# Nanobody designs against a gamma-glutamyl AIG2-like cyclotransferase

The target is gamma-glutamyl AIG2-like cyclotransferase from Leeuwenhoekiella.

Target sequence: MAFLFTYGSLQNIKIQKELFGRKLEGKKDILKKYRLGTIKIPENHPQAKTYFIAIYTGDKYDQIAGSVYELQDFELALADEYEGSSYERKIITLASNTKANIYCEIQKNNID

Starting nanobody, numbered sequentially: QVQLQESGGGLVQAGGSLTLSCAVSGLTKSFSLPGWFRQAPGKEREFVAAIIGSNDETYYTDSVKGRFTISRDNAKNTVFLQMNSLKPEDTAVYYCAARLLPRRGQQSRKSAAYYWGQGTQVTVSS

Backbone model:
Amino acid sequence: MAFLFTYGSLQNIKIQKELFGRKLEGKKDILKKYRLGTIKIPENHPQAKTYFIAIYTGDKYDQIAGSVYELQDFELALADEYEGSSYERKIITLASNTKANIYCEIQKNNID
Amino acid sequence: QVQLQESGGGLVQAGGSLTLSCAVSGLTKSFSLPGWFRQAPGKEREFVAAIIGSNDETYYTDSVKGRFTISRDNAKNTVFLQMNSLKPEDTAVYYCAARLLPRRGQQSRKSAAYYWGQGTQVTVSS
């Protein structure tokens, strides 16, 4: 079992049913020190789509409202495939003190 | 269209073994390999096992860990569930399930829906 905090399309019940085969039971929560941005994700289709992305700022006044869900381990793996390679997944402590997985901007500073 | 066909169910004594097979046909795109679910009479359908991701990671519900093994043959688009040390509590209809991978860049995400087989009965006698 794992917690997932989401601020984007995974909050949509239709997508939850299509991806997980069930409606998820969630709680409102806040991700601190991140701001909401956008990213264009290429597709096999001629049109790229714009999606939300969490961007770390470290600023205590930055936050993102979203929902936290408890997932089985296989469901988290399905979420990884849904979100794709344009996001990094990390474990962060939310405002509620829940430790949850989030999808955020890929950190390129691993060039060390 | 995607179609799933289960086989290998039947009646077996407690402590025995069965191998379930799921043949997947109609694939035209990337495919999340099928998982196995089961439903006992009067109970909700529950997750049993799955293979997910590019590393072929395996996932099992706690009650079957160490007894059941999921595997696949990519050349034949077939997924197997090896069930060992069977218990009467394993008695259920076993369903193979699969879905197309919903790519984030796809215009439609409706292809994320599960496809289900008809089910195969496994009965474990005491």
């Amino acid at each position: 079992m794992a917690f997932l905090f989401t601020y984007g399309s995974l909050q949509n019940i239709k997508i939850q049913k299509e991806l997980f085969g069930r409606k998820l039971e969630g709680k409102k929560d806040i991700l601190k020190k991140y701001r909401l941005g956008t990213i264009k994700i290429p597709e096999n289709h001629p049109q790229a789509k714009t999606y939300f992305i969490a961007i770390y700022t470290g600023d205590k006044y930055d936050q993102i409202a979203g929902s936290v869900y408890e997932l089985q381990d296989f469901e988290l793996a399905l979420a990884d495939e849904y979100e794709g390679s344009s996001y990094e997944r990390k474990i962060i402590t939310l405002a509620s003190n829940t430790k949850a997985n989030i999808y955020c901007e890929i950190q390129k500073n691993n060039i060390d | 269209q995607v179609q799933l066909q289960e086989s290998g169910g039947g009646l077996v004594q407690a402590g025995g073994s069965l191998t379930l097979s799921c043949a997947v046909s109609g694939l035209t795109k990337s495919f999340s390999l099928p998982g196995w679910f089961r439903q006992a009479p009067g109970k909700e359908r529950e997750f049993v096992a799955a293979i997910i991701g590019s590393n072929d990671e395996t996932y099992y519900t706690d009650s079957v860990k160490g007894r059941f093994t999921i595997s696949r043959d990519n050349a034949k688009n077939t997924v197997f569930l090896q069930m060992n040390s069977l218990k009467p509590e394993d008695t259920a209809v076993y369903y193979c399930a699969a879905r197309l991978l919903p790519r984030r860049g796809q215009q439609s995400r409706k292809s994320a829906a599960y496809y289900w087989g008809q089910g195969t009965q496994v009965t474990v006698s005491s």

Every structure and effect described here is computed, and none is measured.

## S111R

With S111R in CDR3, computed binding is essentially unchanged. Neither serine nor arginine holds a steady target contact, and packing against target E18 merely passes from binder A112 to A113. The starting sequence remains the working design.

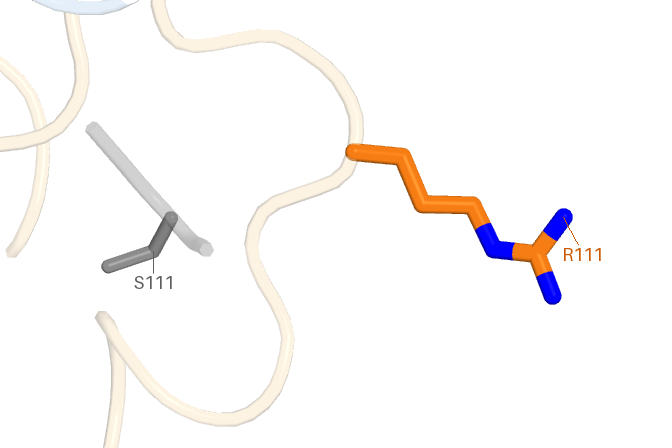
S111R is overlaid with the old side chain gray and the new orange; target residues, blue in close-ups, are too distant to appear. Throughout, dashed lines are the polar contacts of just the one model drawn; the description keeps to bonds found in a majority of the models.

## P102D, R104K and R109I

These CDR3 changes rank about level with the working design and are not kept. Position 102 leaves target L19 and Y82, and K104 keeps none of arginine's contacts, including the salt bridge to target E83. I109 gains packing on target K49, but the contacts do not explain why the losses cost so little.

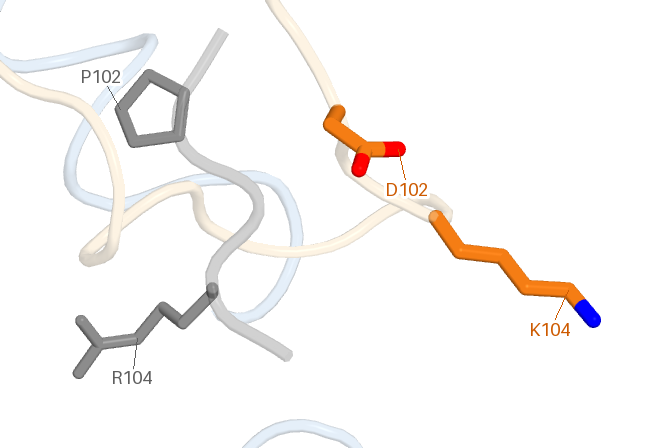
R104K and P102D are overlaid on the old binder, with no target residue in range.

## G53A and R103K

The design combining G53A in CDR2 with R103K in CDR3 ranks worse and yields no reliable pose. Previously, the G53 backbone hydrogen-bonds to target E81, while R103 only grazes target N44. An added methyl group could disturb that backbone contact, although neither change is tested alone.

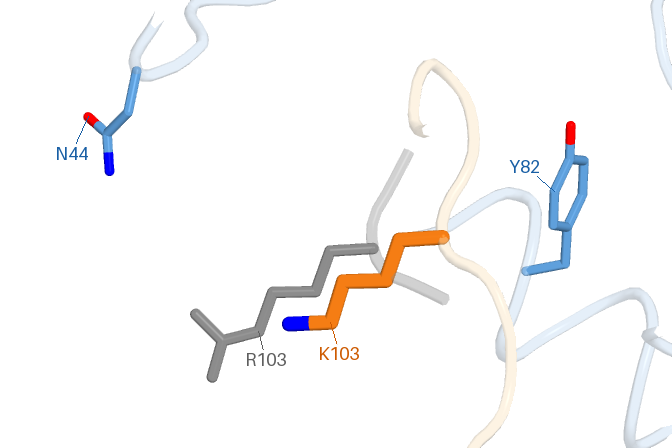
R103K is shown with target N44 and Y82.

## Q107T, S108G and Y114W

Computed binding goes up with these CDR3 changes, which enter the working design. Positions 107 and 108 previously lack steady contacts; now T107 packs against target Y82 and the G108 backbone hydrogen-bonds to target E18. W114 retains tyrosine's packing on target F20 and G21, adds L19, and hydrogen-bonds to the E18 backbone. The larger ring plausibly covers this patch better, but any of the changes could contribute.

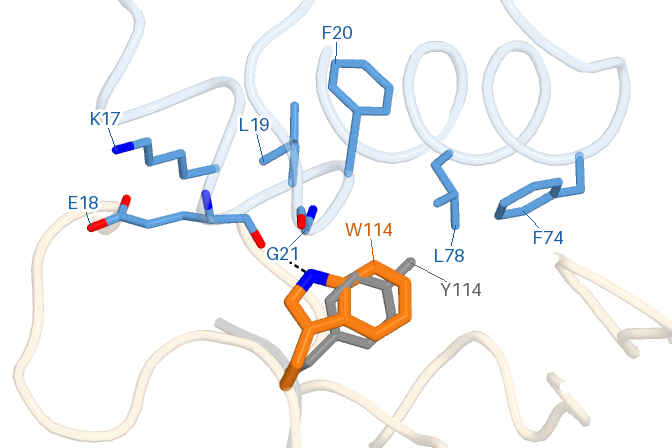
Y114W is shown with target residues including E18, L19, F20 and G21.

## I52M, R99F and A113K

Together, I52M in CDR2 and R99F and A113K in CDR3 underperform in silico. Methionine keeps target A77 and E81 but loses F74 and L78. F99 lies against target L19 and L78, giving up arginine's salt bridge to E81 and hydrogen bond to the L19 backbone. K113 leaves target E18. The losses are too widespread to assign to one change.

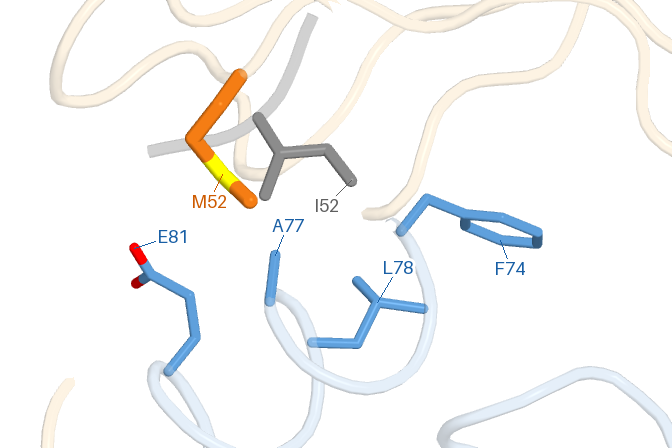
I52M is shown with target F74, A77, L78 and E81.

## I52Q and W114T

The design with I52Q and W114T ranks far worse, and its placement is uncertain. Polar glutamine replaces an isoleucine resting on target F74, A77 and L78, while small threonine replaces the ring covering target L19 to G21. Both changes probably remove useful nonpolar packing.

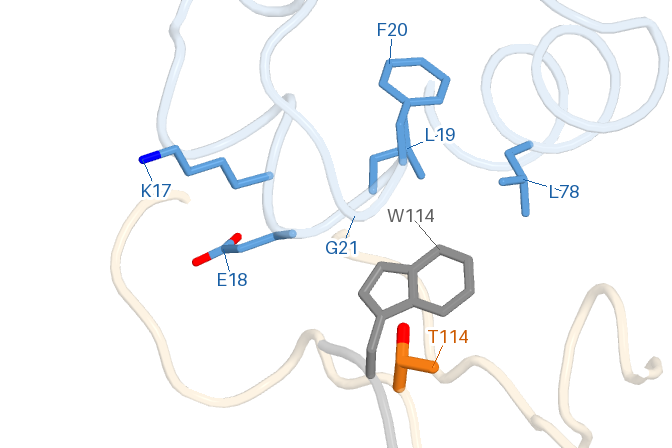
W114T is shown with target K17 to G21 and L78.

## I52F and R104A

Computed binding goes down with I52F and R104A, and the pose shifts. Like methionine, F52 loses target F74 and L78, suggesting that hydrophobicity alone is insufficient here. Alanine at 104 gives up the salt bridge to target E83 and packing on Y51, Y82 and Y87, although binder R109 moves onto Y51 and Y82.

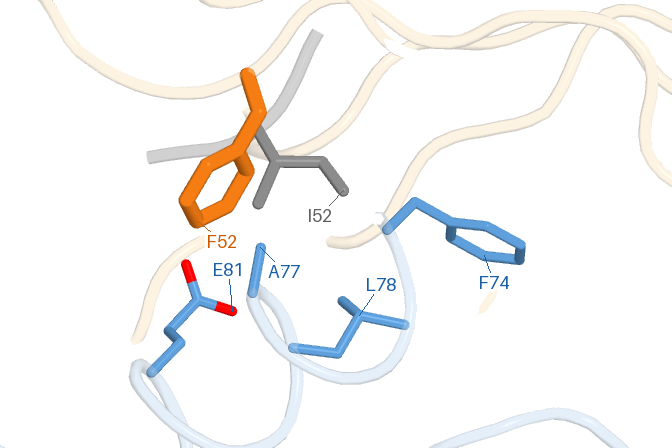
I52F is shown with target F74, A77, L78 and E81.

## L101I and S111R

This CDR3 pair outperforms the working design in silico and replaces it. I101 loses leucine's packing on target E81, R111 has no steady partner, and binder P102 gains target Y82. These contacts do not readily explain the improvement. S111R alone is neutral in the starting sequence, which hints at L101I, but the surrounding loop now differs.

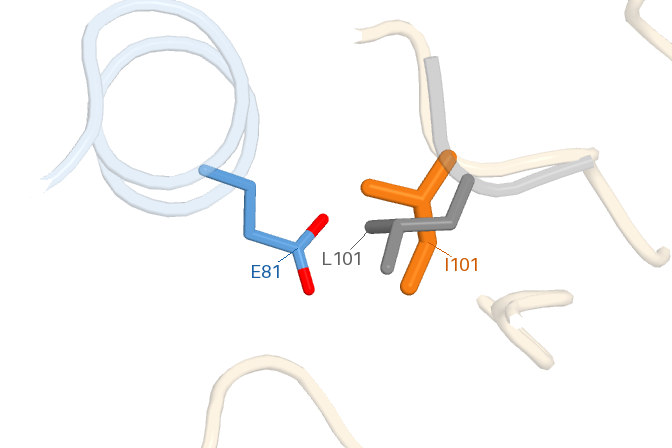
L101I is shown with target E81.

## R99M, I101L and G105P

With these CDR3 changes, the design ranks worse and settles into a shifted pose. M99 trades the salt bridge to target E81 for packing on L19, and L101 regains target E81. P105 loses glycine's backbone hydrogen bond to target Y51. Proline lacks an amide hydrogen and restricts the loop, so it may contribute to the decline.

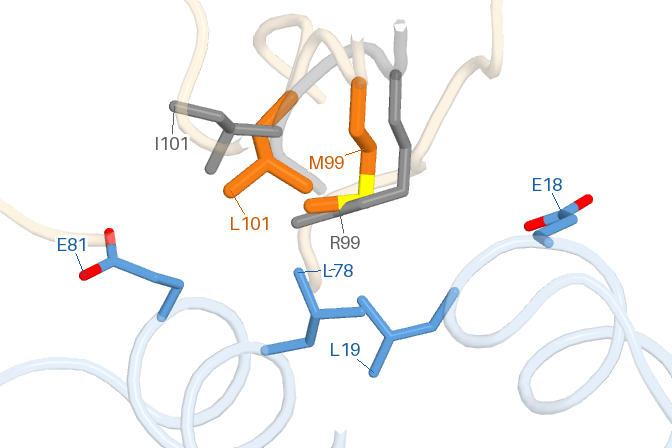
R99M and I101L are shown with target E18, L19, L78 and E81.

## Y59I, R104I and R109Q

Y59I in CDR2, combined with R104I and R109Q, sends computed binding sharply down and leaves no dependable pose. Beforehand, Y59 covers target D73, F74 and A77, R104 pairs with target E83 amid I41 and nearby tyrosines, and R109 is peripheral. Isoleucine supplies neither the broad ring nor the charge, which may explain the result.

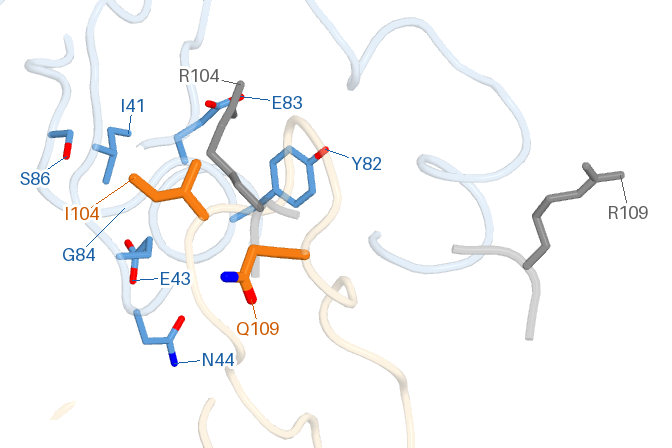
R104I and R109Q are shown with target residues including I41, Y82 and E83.

## R99I

R99I alone ranks better and joins the working design. Arginine's salt bridge to target E81 and packing on L78 give way to isoleucine packing on L19, while binder I101 gains target L19, E81 and Y82. The salt bridge is therefore dispensable here. Phenylalanine and methionine also reach L19 in designs that rank worse, so either isoleucine's compact shape matters or their accompanying changes mask a benefit.

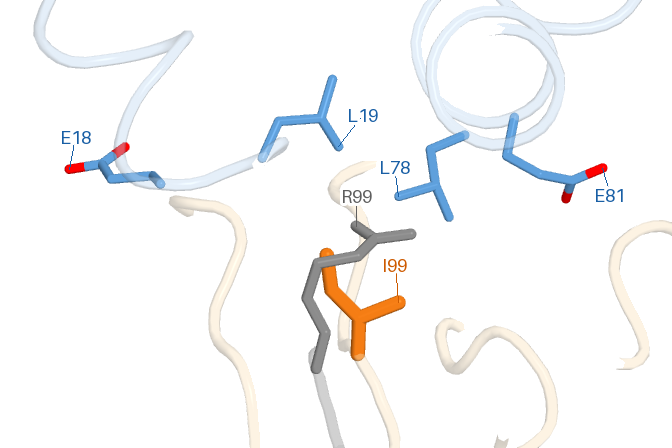
R99I is shown with target E18, L19, L78 and E81.

## Y59P and I99T

The combination of Y59P and I99T underperforms by a wide margin in silico, with no credible pose. Proline removes the ring lying on target D73, F74 and A77 and may distort the binder's backbone. Threonine introduces a hydroxyl where isoleucine meets nonpolar target L19. Either could be responsible.

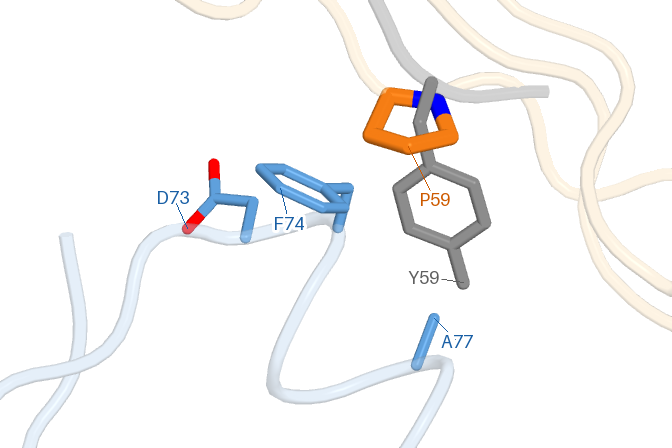
Y59P is shown with target D73, F74 and A77.

## S54P, G105Q and A112P

Computed binding holds about steady with S54P in CDR2 and G105Q and A112P in CDR3, and none is carried forward. P54 loses only a marginal contact with target E81. Q105 exchanges the backbone hydrogen bond to target Y51 for packing on I41 and a hydrogen bond to S86. P112 keeps target E18 and L19 and adds Y82, so extra contacts need not improve a design.

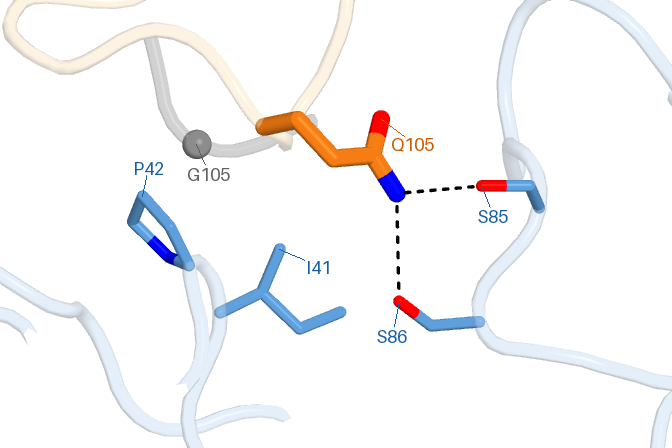
G105Q is overlaid on the old binder, with target I41, P42, S85 and S86.

## R104N and A112N

The design carrying R104N and A112N ranks worse. Short, neutral N104 only brushes target N44, losing the salt bridge to E83 and packing on I41 and Y51. N112 loses alanine's contacts with target E18 and L19, suggesting that a polar amide fits poorly there. Binder R111 also stops packing on target E18.

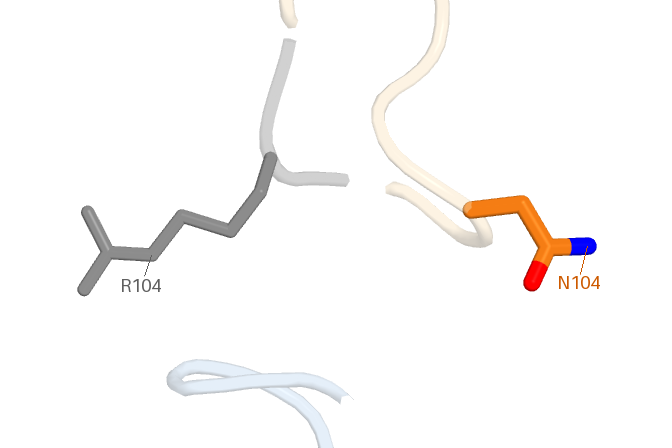
R104N is overlaid on the old binder, with no target residue close enough to draw.

## I52V, I101M and R111K

Computed binding goes down with I52V, I101M and R111K. V52 loses target F74, whereas M101 preserves isoleucine's contacts with target L19, L78, E81 and Y82. In the working design, R111 now forms a salt bridge with target E18, despite lying near positively charged K14. Lysine makes only glancing contact with E18.

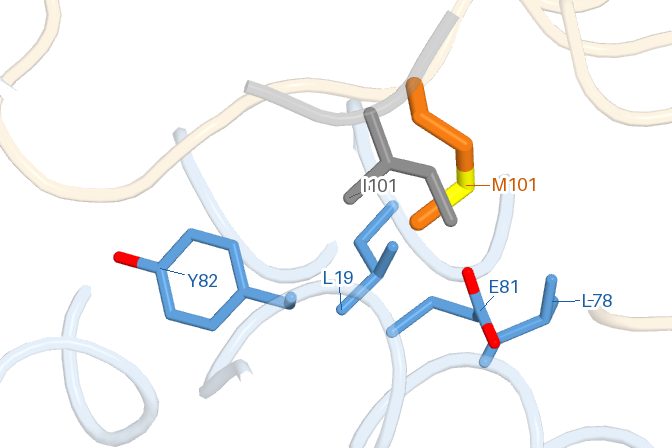
I101M is shown with target L19, L78, E81 and Y82.

## I52V

On its own, I52V underperforms in silico. Valine, one carbon shorter than isoleucine, keeps target A77 but no longer reaches F74. That lost packing probably explains the decline, and this change could also account for the previous result.

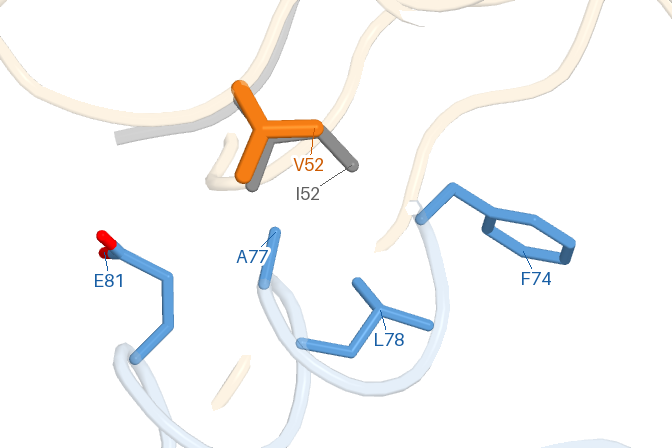
I52V is shown with target F74, A77, L78 and E81.

## Y59I, G105Q and Q106T

Y59I with G105Q and Q106T ranks worse. I59 keeps target D73 and F74 but loses A77, and binder I52 slips off target F74. Q105 retains the backbone hydrogen bond to target Y51 and adds I41, while T106 loses the backbone hydrogen bond to target K49. Since G105Q also appears in a neutral design, the other changes are likelier causes.

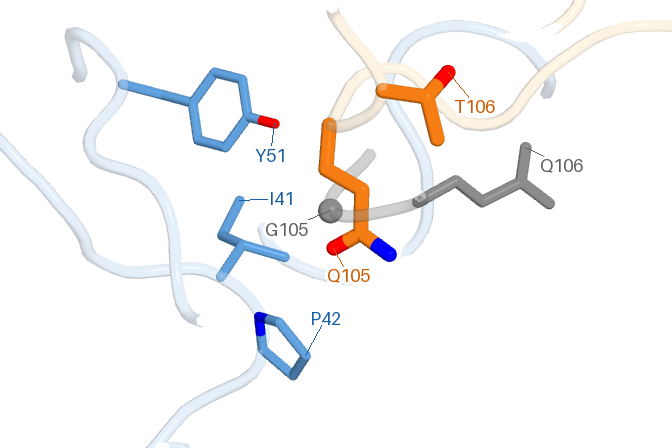
G105Q and Q106T are shown with target I41, P42 and Y51.

## Final design: R99I, L101I, Q107T, S108G, S111R and Y114W

The best design ranks far better than the start, with moderate confidence in its predicted interface.

Final sequence: QVQLQESGGGLVQAGGSLTLSCAVSGLTKSFSLPGWFRQAPGKEREFVAAIIGSNDETYYTDSVKGRFTISRDNAKNTVFLQMNSLKPEDTAVYYCAAILIPRRGQTGRKRAAWYWGQGTQVTVSS

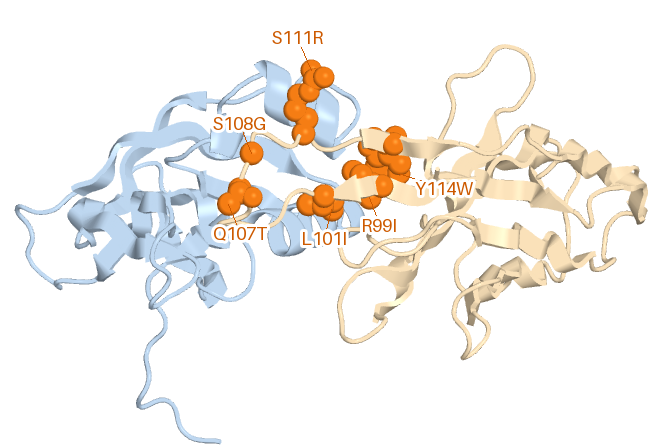
The final complex shows the target in pale blue, the binder in pale orange and changed side chains as orange spheres.

The predictions favor nonpolar cover of the target helix bearing F74 and A77, supplied by binder I52 and Y59, with framework F37 and F47 also on F74. Isoleucine at 52 has the most direct support, as even valine ranks worse. Around target L19 and L78, they favor isoleucines at binder 99 and 101, a small nonpolar residue at 112 and tryptophan at 114, which finally packs on L78 and hydrogen-bonds to the L19 backbone. Of these, only I99 is tested alone.

Binder R104 and R111 supply positive partners for target E83 and E18, although one design with K104 holds level. The backbones of binder G105 and Q106 hydrogen-bond to target Y51 and K49. The predictions argue against polar replacements at the nonpolar contacts, neutral residues at 104, removing the ring at 59 and proline at 105, with the caution that these changes are tested only in combinations.